The target is the UPF0102 protein Mahau_1065 from Bacillota, or possibly one domain of it: MSSGRSLGNAGENMAAAYLLEHGYKISERNYRCPIGEMDIVAFDGEELVFVEVKTRTSLRYGYPYQAVDYRKQQRYYRISAFYRASHPQYADLNCRFDVIEVYLPNNDTQNINHIKNAFEVGDNRYY

The starting design is a 93-residue minibinder: MPSADEDREARLDEAIDEYERLLEEFIELVRSRKSSKADSERSAELAAKLERAMEAALEILLEDPDDDDPPFARIIRLFRDFQIYLQEDARRQ

Folding the sequences together gives this model.
Amino acid sequence: MSSGRSLGNAGENMAAAYLLEHGYKISERNYRCPIGEMDIVAFDGEELVFVEVKTRTSLRYGYPYQAVDYRKQQRYYRISAFYRASHPQYADLNCRFDVIEVYLPNNDTQNINHIKNAFEVGDNRYY
Amino acid sequence: MPSADEDREARLDEAIDEYERLLEEFIELVRSRKSSKADSERSAELAAKLERAMEAALEILLEDPDDDDPPFARIIRLFRDFQIYLQEDARRQ
């Protein structure tokens, strides 16, 4: 278990609840494949949504949304390829990558920021 | 004289070829087996070898993470076949 797992679990729980409240269906949480993991896989109607959850405890922690570099975006795209290979019934669905920022309170304040289509999809089209 | 990139490409091709060879063996076993303890133990052993071979190929691939759609596409196709027959094997247990 990583040292940040309990804080990340709280943020992921809140992100999942947010998605359910907004009409999404959760397919899987903490999806793992040989090259990594994806925090939440969900459906927005018939669109497959791969979600990265970023949990913040203060503003000085300052994860700029753009801190996800090209190599990490490519990794997430490749993780989605493993997911679709494991779930052929979903292989033809449109898909997108979202980020949900969850601000956990140091002073009992929290916000959720849902950034749709946060990752520019790489050039690779494969299953 | 091969460069580091050519050495990586050869190692990656060999690793993917080994994964494919094991997969062909696994598919043959799943298609031909009946419910026996020996067949179940053999298929579990092959599945474990396939998981290790996949990890080995991916480690080589990720030595240059900016590279190579064709090797990744090949890995994904083979992984998909493995998942299909792994599910089939579980049904026949």

The site on the target comprises the loop residues P34 and I35 and a helical stretch including R71, R78, A81, F82, A85, S86, P88 and Q89. The binder meets it with helix 2, helix 3 and the loop between them. All structures and outcomes here are computational predictions, untested by experiment. Each candidate is built on, and compared with, the current lead, initially the starting design. Changed positions always belong to the binder.

The first candidate changes D to P at position 66, D to E at position 67 and Q to R at position 83. In the loop, D66 forms a salt bridge with target R71 and D67 a backbone hydrogen bond to target R78; Q83, in helix 3, grazes target S86. Predicted binding is greatly reduced, and no reliable pose emerges. Proline may constrain the loop, or arginine may suit an arginine-rich site poorly, but the effects cannot be separated.

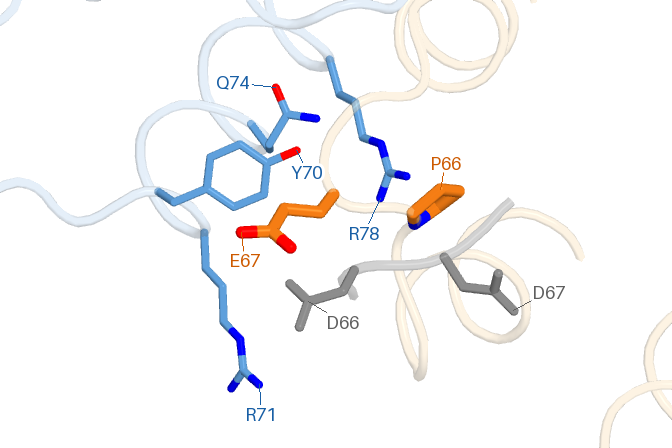
D to P at position 66 and D to E at position 67, overlaid on the starting pose near target R71 and R78, with old side chains gray, new ones orange and target residues blue. The close-ups each come from a single predicted structure, whose polar contacts are dashed; the text goes by what most predictions agree on, which may be fewer bonds.

The next changes are A to E at position 4, in helix 1, and A to G at position 73, in helix 3. Neither alanine makes steady contact with the target. The pair is predicted to be strongly deleterious, leaving the binder's placement uncertain. The contacts do not explain this result.

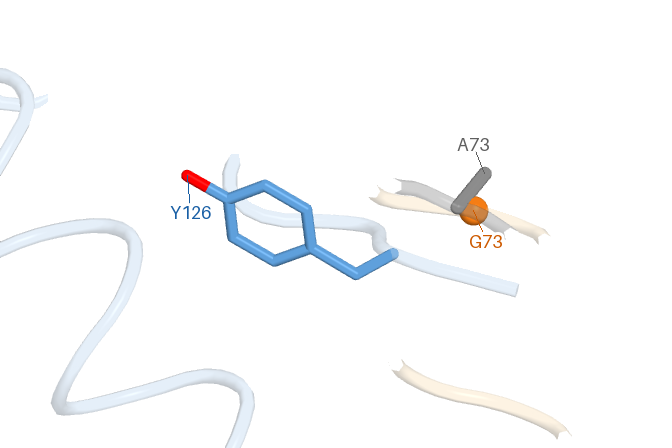
A to G at position 73, with target Y126.

Another candidate combines L to A at position 58, D to N at position 69 and F to D at position 72. L58, in helix 2, rests against target P34, I35 and F82. In helix 3, D69 brushes target N124, while F72 lies against target R78, A81 and F82. Predicted binding is much weaker, with no dependable complex. Shrinking one hydrophobic side chain and giving the other a charge probably removes much of the nonpolar cover around target F82.

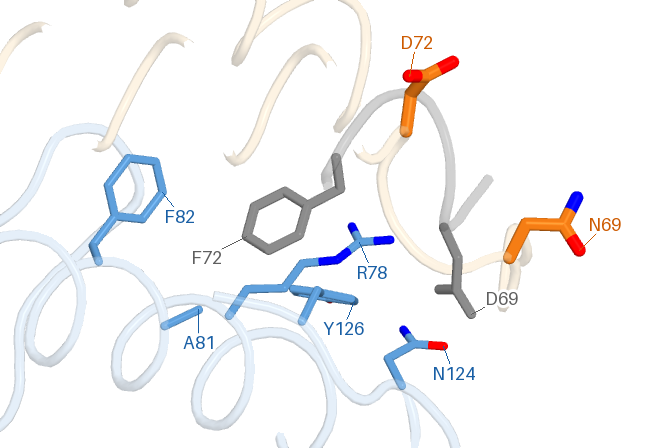
F to D at position 72 and D to N at position 69, overlaid on the starting pose near target R78, A81, F82 and N124.

L to M at position 58 is then tried with P to A at position 71 and Q to S at position 83. L58 contacts target P34, I35 and F82, binder P71 in helix 3 has no steady partner, and Q83 just reaches target S86. The combination is computed to be favorable and becomes the current lead. M58 sits against target I35 and F82, S83 settles onto target S86, and binder M54 and I75 gain contact with F82; A71 stays clear of the target. Flexible methionine and compact serine may allow a closer fit, and alanine may steady the helix, although no single change can be credited.

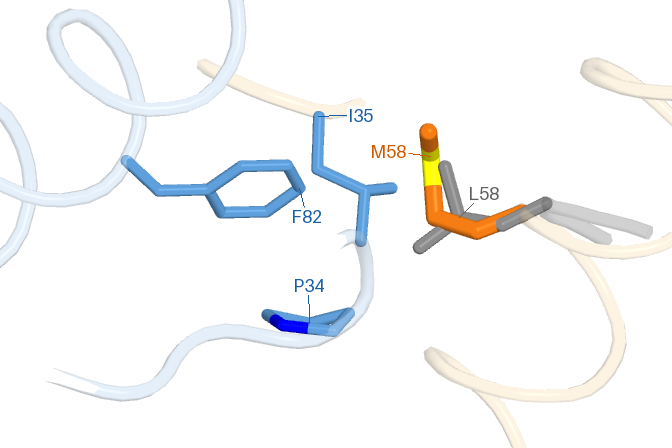
L to M at position 58, with target P34, I35 and F82.

On this lead come M to S at position 54, F to E at position 72 and A to L at position 73. M54, in helix 2, touches target P34 and F82, F72 lies against target R78, A81, F82 and Y126, and A73 skims Y126. The predicted effect is strongly negative, and no pose can be assigned with confidence. Again two hydrophobic contacts are altered at once. Glutamate could in principle pair with target R78, but it is probably a poor substitute for a broad nonpolar ring.

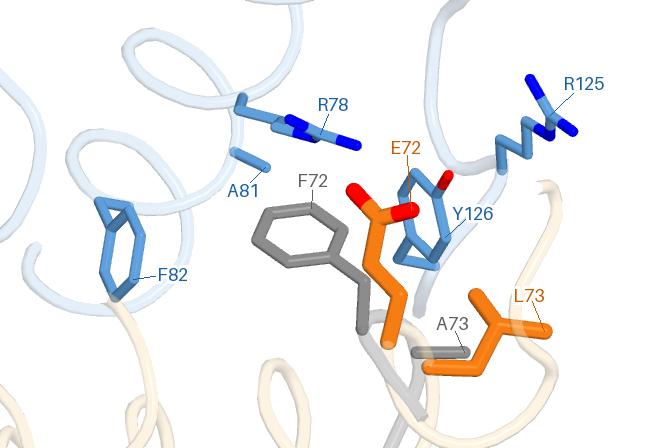
F to E at position 72 and A to L at position 73, overlaid on the lead's pose near target R78, A81, F82 and Y126.

The following candidate changes L to Y at position 62 and D to E at position 67. L62, in helix 2, leans on target I35, and D67 makes marginal contact with target R78. Predicted binding is sharply reduced, and the pose is unresolved. Tyrosine may be too bulky beside I35. However, glutamate at 67 has now appeared in two such candidates, so the longer loop side chain is also suspect.

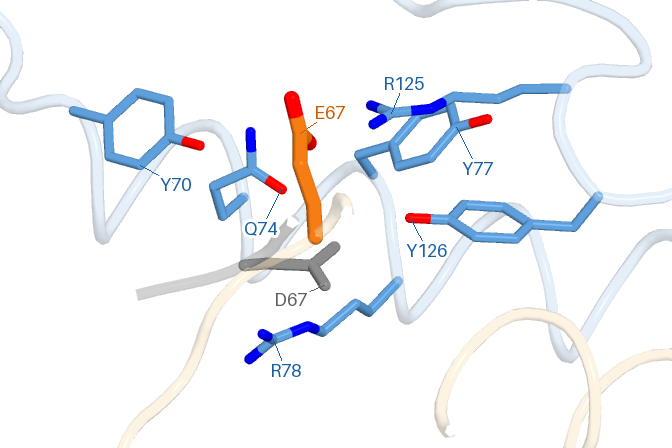
D to E at position 67, overlaid on the lead's pose near target Y70, Q74, Y77 and R78.

Two neighbors in helix 3 change next: L to G at position 78 and F to L at position 79. Binder L78 has no steady target contact, whereas F79 presses against target F82 and A85. Predicted binding is improved, and this candidate becomes the current lead. G78 remains out of contact, and L79 keeps both partners. Binder D69 gains a salt bridge with target R78, F72 reaches target I35, and S83 hydrogen bonds to the backbone of target A85. In exchange, M54 leaves target P34, and F72 and I75 leave target F82. The smaller leucine may let the helix reseat itself, though the glycine could also contribute.

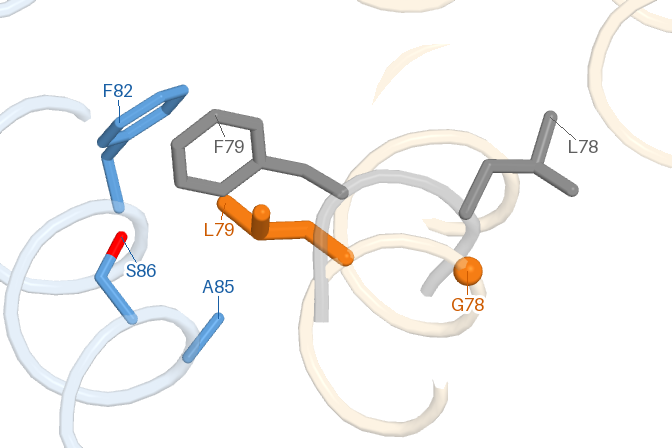
F to L at position 79 and L to G at position 78, with target F82, A85 and S86.

The next candidate carries L to K at position 61, L to Y at position 79 and Q to P at position 87. L61, in helix 2, grazes target R78, and L79 contacts target F82 and A85. Q87, in helix 3, rests on target P88 and hydrogen bonds to target Q89. The set is predicted to be highly deleterious and yields no trustworthy pose. Each change is a plausible cause: lysine brings positive charge near an arginine, tyrosine adds a hydroxyl to a nonpolar contact, and proline both disrupts helices and lacks glutamine's hydrogen-bonding side chain.

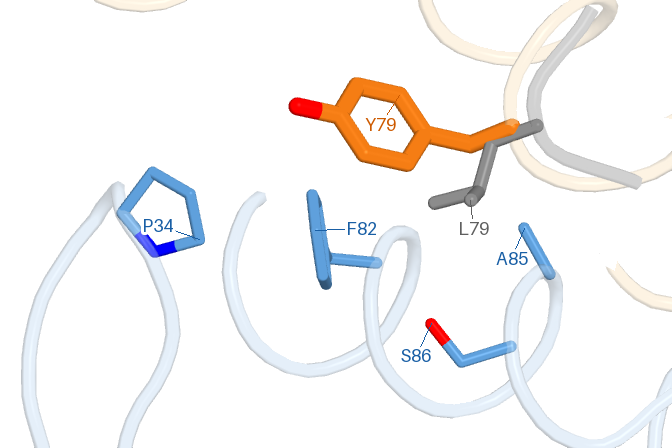
L to Y at position 79, overlaid on the lead's pose near target P34, F82, A85 and S86.

D to A at position 66 is then combined with L to M at position 79 and I to V at position 84. D66 pairs with target R71, L79 meets target F82 and A85, and I84, in helix 3, touches target P88. Predicted binding is weaker. M79 retains its partners, but A66 and V84 make no steady contact. Binder M58 loses target I35 and S83 its packing against target S86, while L62 gains target P34 and I76 target A81. The cost may lie in this general rearrangement more than in any one lost contact.

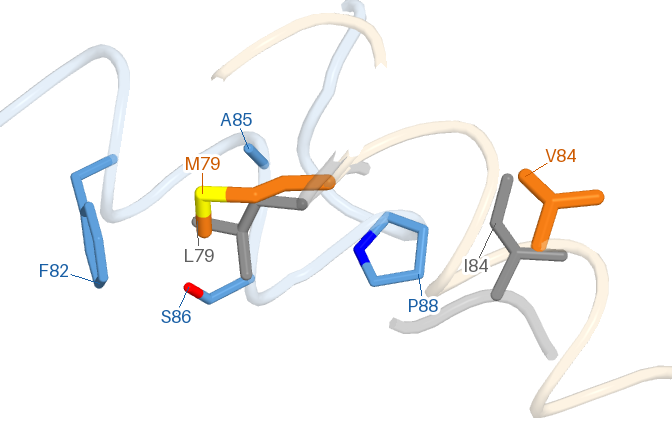
L to M at position 79 and I to V at position 84, with target F82, A85, S86 and P88.

A further candidate changes E to L at position 55, L to H at position 61 and A to G at position 73. E55, in helix 2, only brushes target P34, as L61 does target R78, and A73 has no steady partner. Predicted binding is essentially unchanged, so the lead stands. L55 packs against P34, H61 hydrogen bonds to R78 and G73 grazes target Y126, but binder D69 loses its salt bridge with R78. Gains and losses may cancel. Glycine at 73 is evidently tolerable in this background.

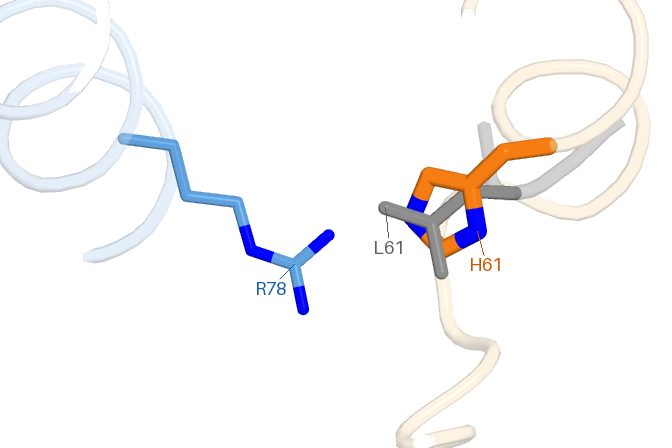
L to H at position 61, with target R78.

E to L at position 55 returns alongside D to E at position 7. E55 is in slight contact with target P34, and D7, in helix 1, has no steady partner. The pair is predicted to be neutral. L55 again meets P34, while E7 stays off the target. Leucine suits proline's nonpolar ring, but the contact is probably too peripheral to matter much.

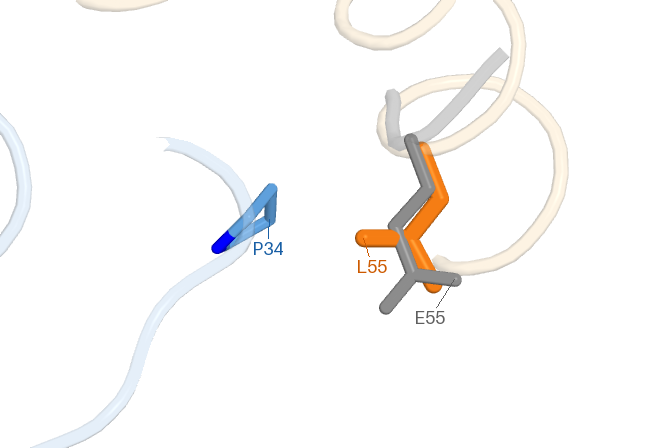
E to L at position 55, with target P34.

Next, A to G at position 73 accompanies I to A at position 84. A73 lacks steady contact, and I84 rests on target P88. Predicted binding stays about the same. G73 skims target Y126, and A84 keeps only a faint contact with P88. A large side chain at 84 thus seems dispensable, which makes the earlier valine a less likely cause of that candidate's decline.

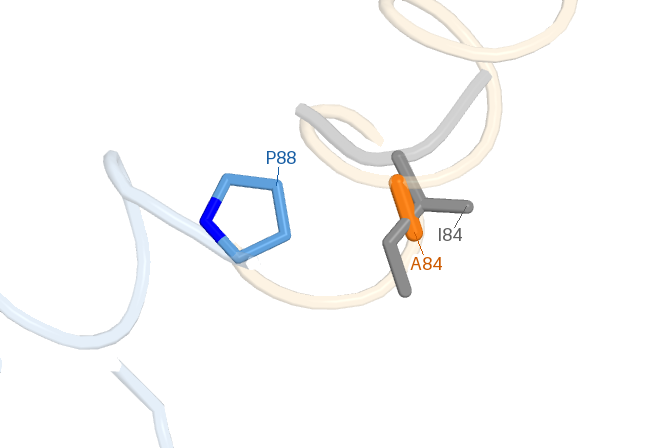
I to A at position 84, with target P88.

The subsequent changes are M to Y at position 54 and D to M at position 69. M54 lies against target F82, and D69 forms a salt bridge with target R78. They are computed to be very unfavorable, with no credible pose. Since the bridge has already been lost without a net penalty, crowding by tyrosine near F82 or a poor fit of methionine at 69 seems the likelier explanation.

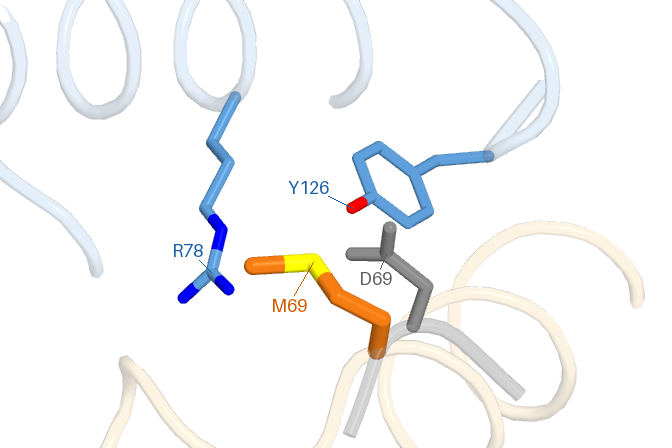
D to M at position 69, overlaid on the lead's pose near target R78 and Y126.

L to H at position 61 is now paired with D to G at position 64. L61 has slight contact with target R78, and D64, in the loop, has no steady partner. The predicted effect is negligible. H61 again hydrogen bonds to R78 and G64 remains out of contact, while binder D66 loses its salt bridge with target R71. One polar interaction may simply replace another.

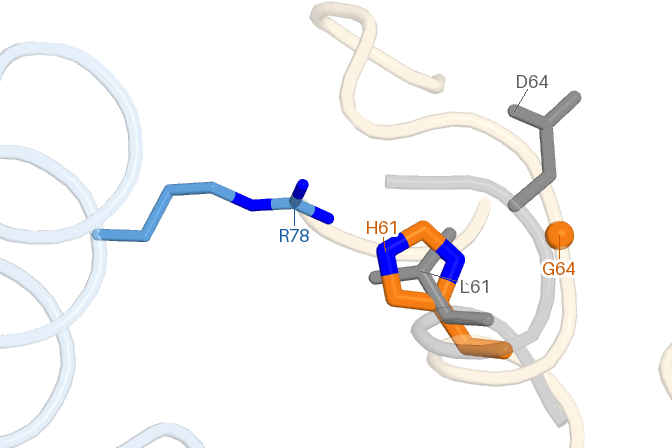
L to H at position 61 and D to G at position 64, with target R78.

Another candidate brings together R to G at position 33, E to L at position 55 and A to G at position 73. Binder R33, in a loop, and A73 make no steady target contact, and E55 grazes target P34. Predicted binding is effectively unchanged. Neither glycine engages the target, and L55 once more sits against P34, reinforcing the inference that this contact adds little.

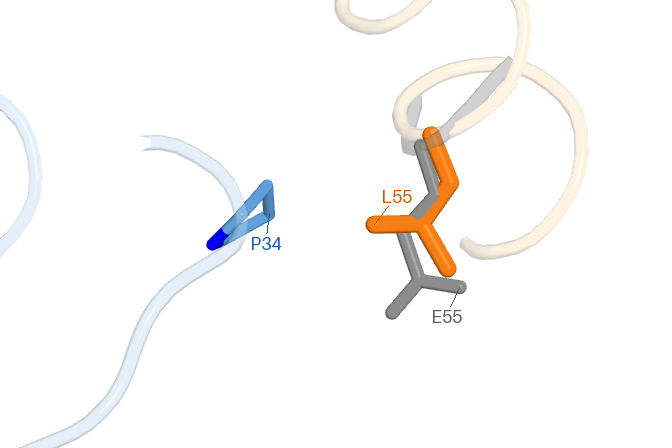
E to L at position 55, with target P34.

D to L at position 68 is tried with R to K at position 80. D68, in the loop, brushes target R78, and R80, in helix 3, lies against target A85. Predicted binding is reduced. L68 packs against R78 and K80 keeps A85, but binder L62 loses target I35. Removing a negative charge near the arginine, or loosening the contact with I35, could be responsible; neither change is tested alone.

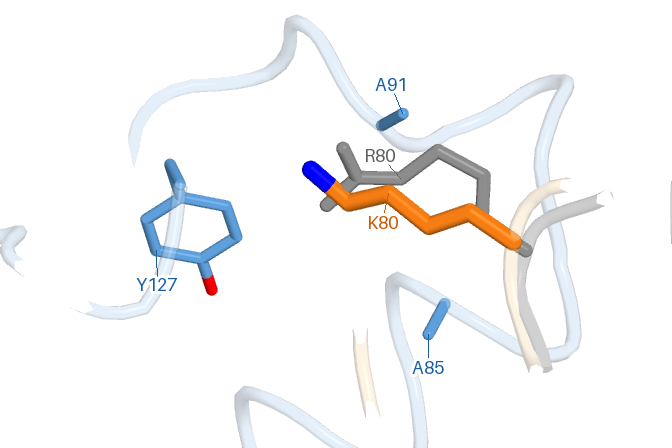
R to K at position 80, with target A85, A91 and Y127.

Within the loop, D to R at position 66 is combined with D to E at position 68. D66 pairs with target R71, and D68 just touches target R78. The changes are predicted to be neutral. R66 makes a backbone hydrogen bond to R78, and E68 forms a salt bridge with target R125. Binder D67 trades its hydrogen bond to R78 for contacts with target Y70 and Q74, and D69 loses its bridge to R78. The loop appears able to find alternative polar partners, even after a charge reversal.

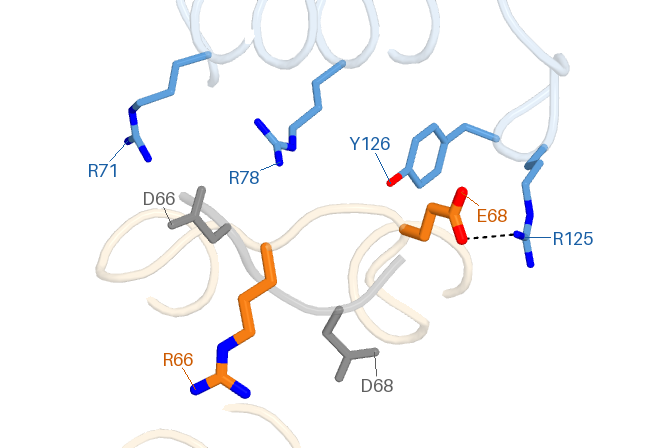
D to R at position 66 and D to E at position 68, with target R71, R78, R125 and Y126.

The best design overall is therefore the current lead, which carries L to M at position 58, P to A at position 71, L to G at position 78, F to L at position 79 and Q to S at position 83. Its interface is modelled with confidence, and its predicted binding is stronger than that of the starting design. Its sequence is: MPSADEDREARLDEAIDEYERLLEEFIELVRSRKSSKADSERSAELAAKLERAMEAAMEILLEDPDDDDPAFARIIRGLRDFSIYLQEDARRQ

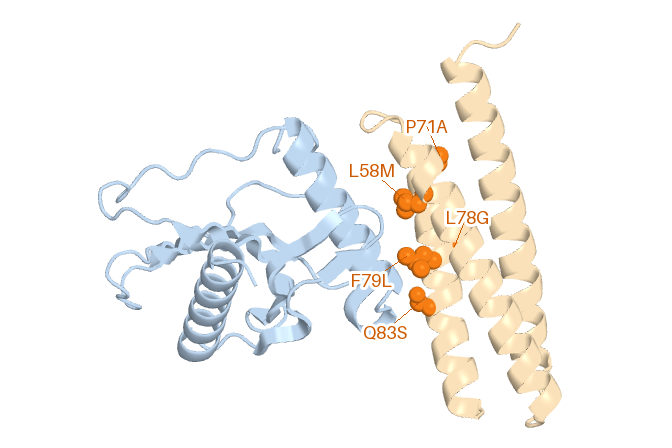
The final complex, with the target pale blue, the binder pale orange and side chains that differ from the start as orange spheres.

The predictions favor a hydrophobic binder surface over target P34, I35, A81, F82 and A85, supplied by M54, M58, L62, F72, I76 and L79. The preferred combination has methionine at 54 and 58, a phenylalanine ring at 72 and leucine at 62 and 79. Further along helix 3, it has a small serine at 83 to hydrogen bond with the backbone of target A85, and glutamine at 87 to reach target P88 and Q89. Binder D66, D67 and D69 complement target R71 and R78, although the individual salt bridges appear replaceable, and positions 55 and 84 seem permissive.

With the caution that every change was tested in combination, the predictions argue against acidic residues at 72, small ones at 54 or 58, tyrosine at 54, 62 or 79, glutamate at 67 and proline at 66 or 87. They favor preserving a close nonpolar fit around target I35 and F82 over adding contacts at the rim.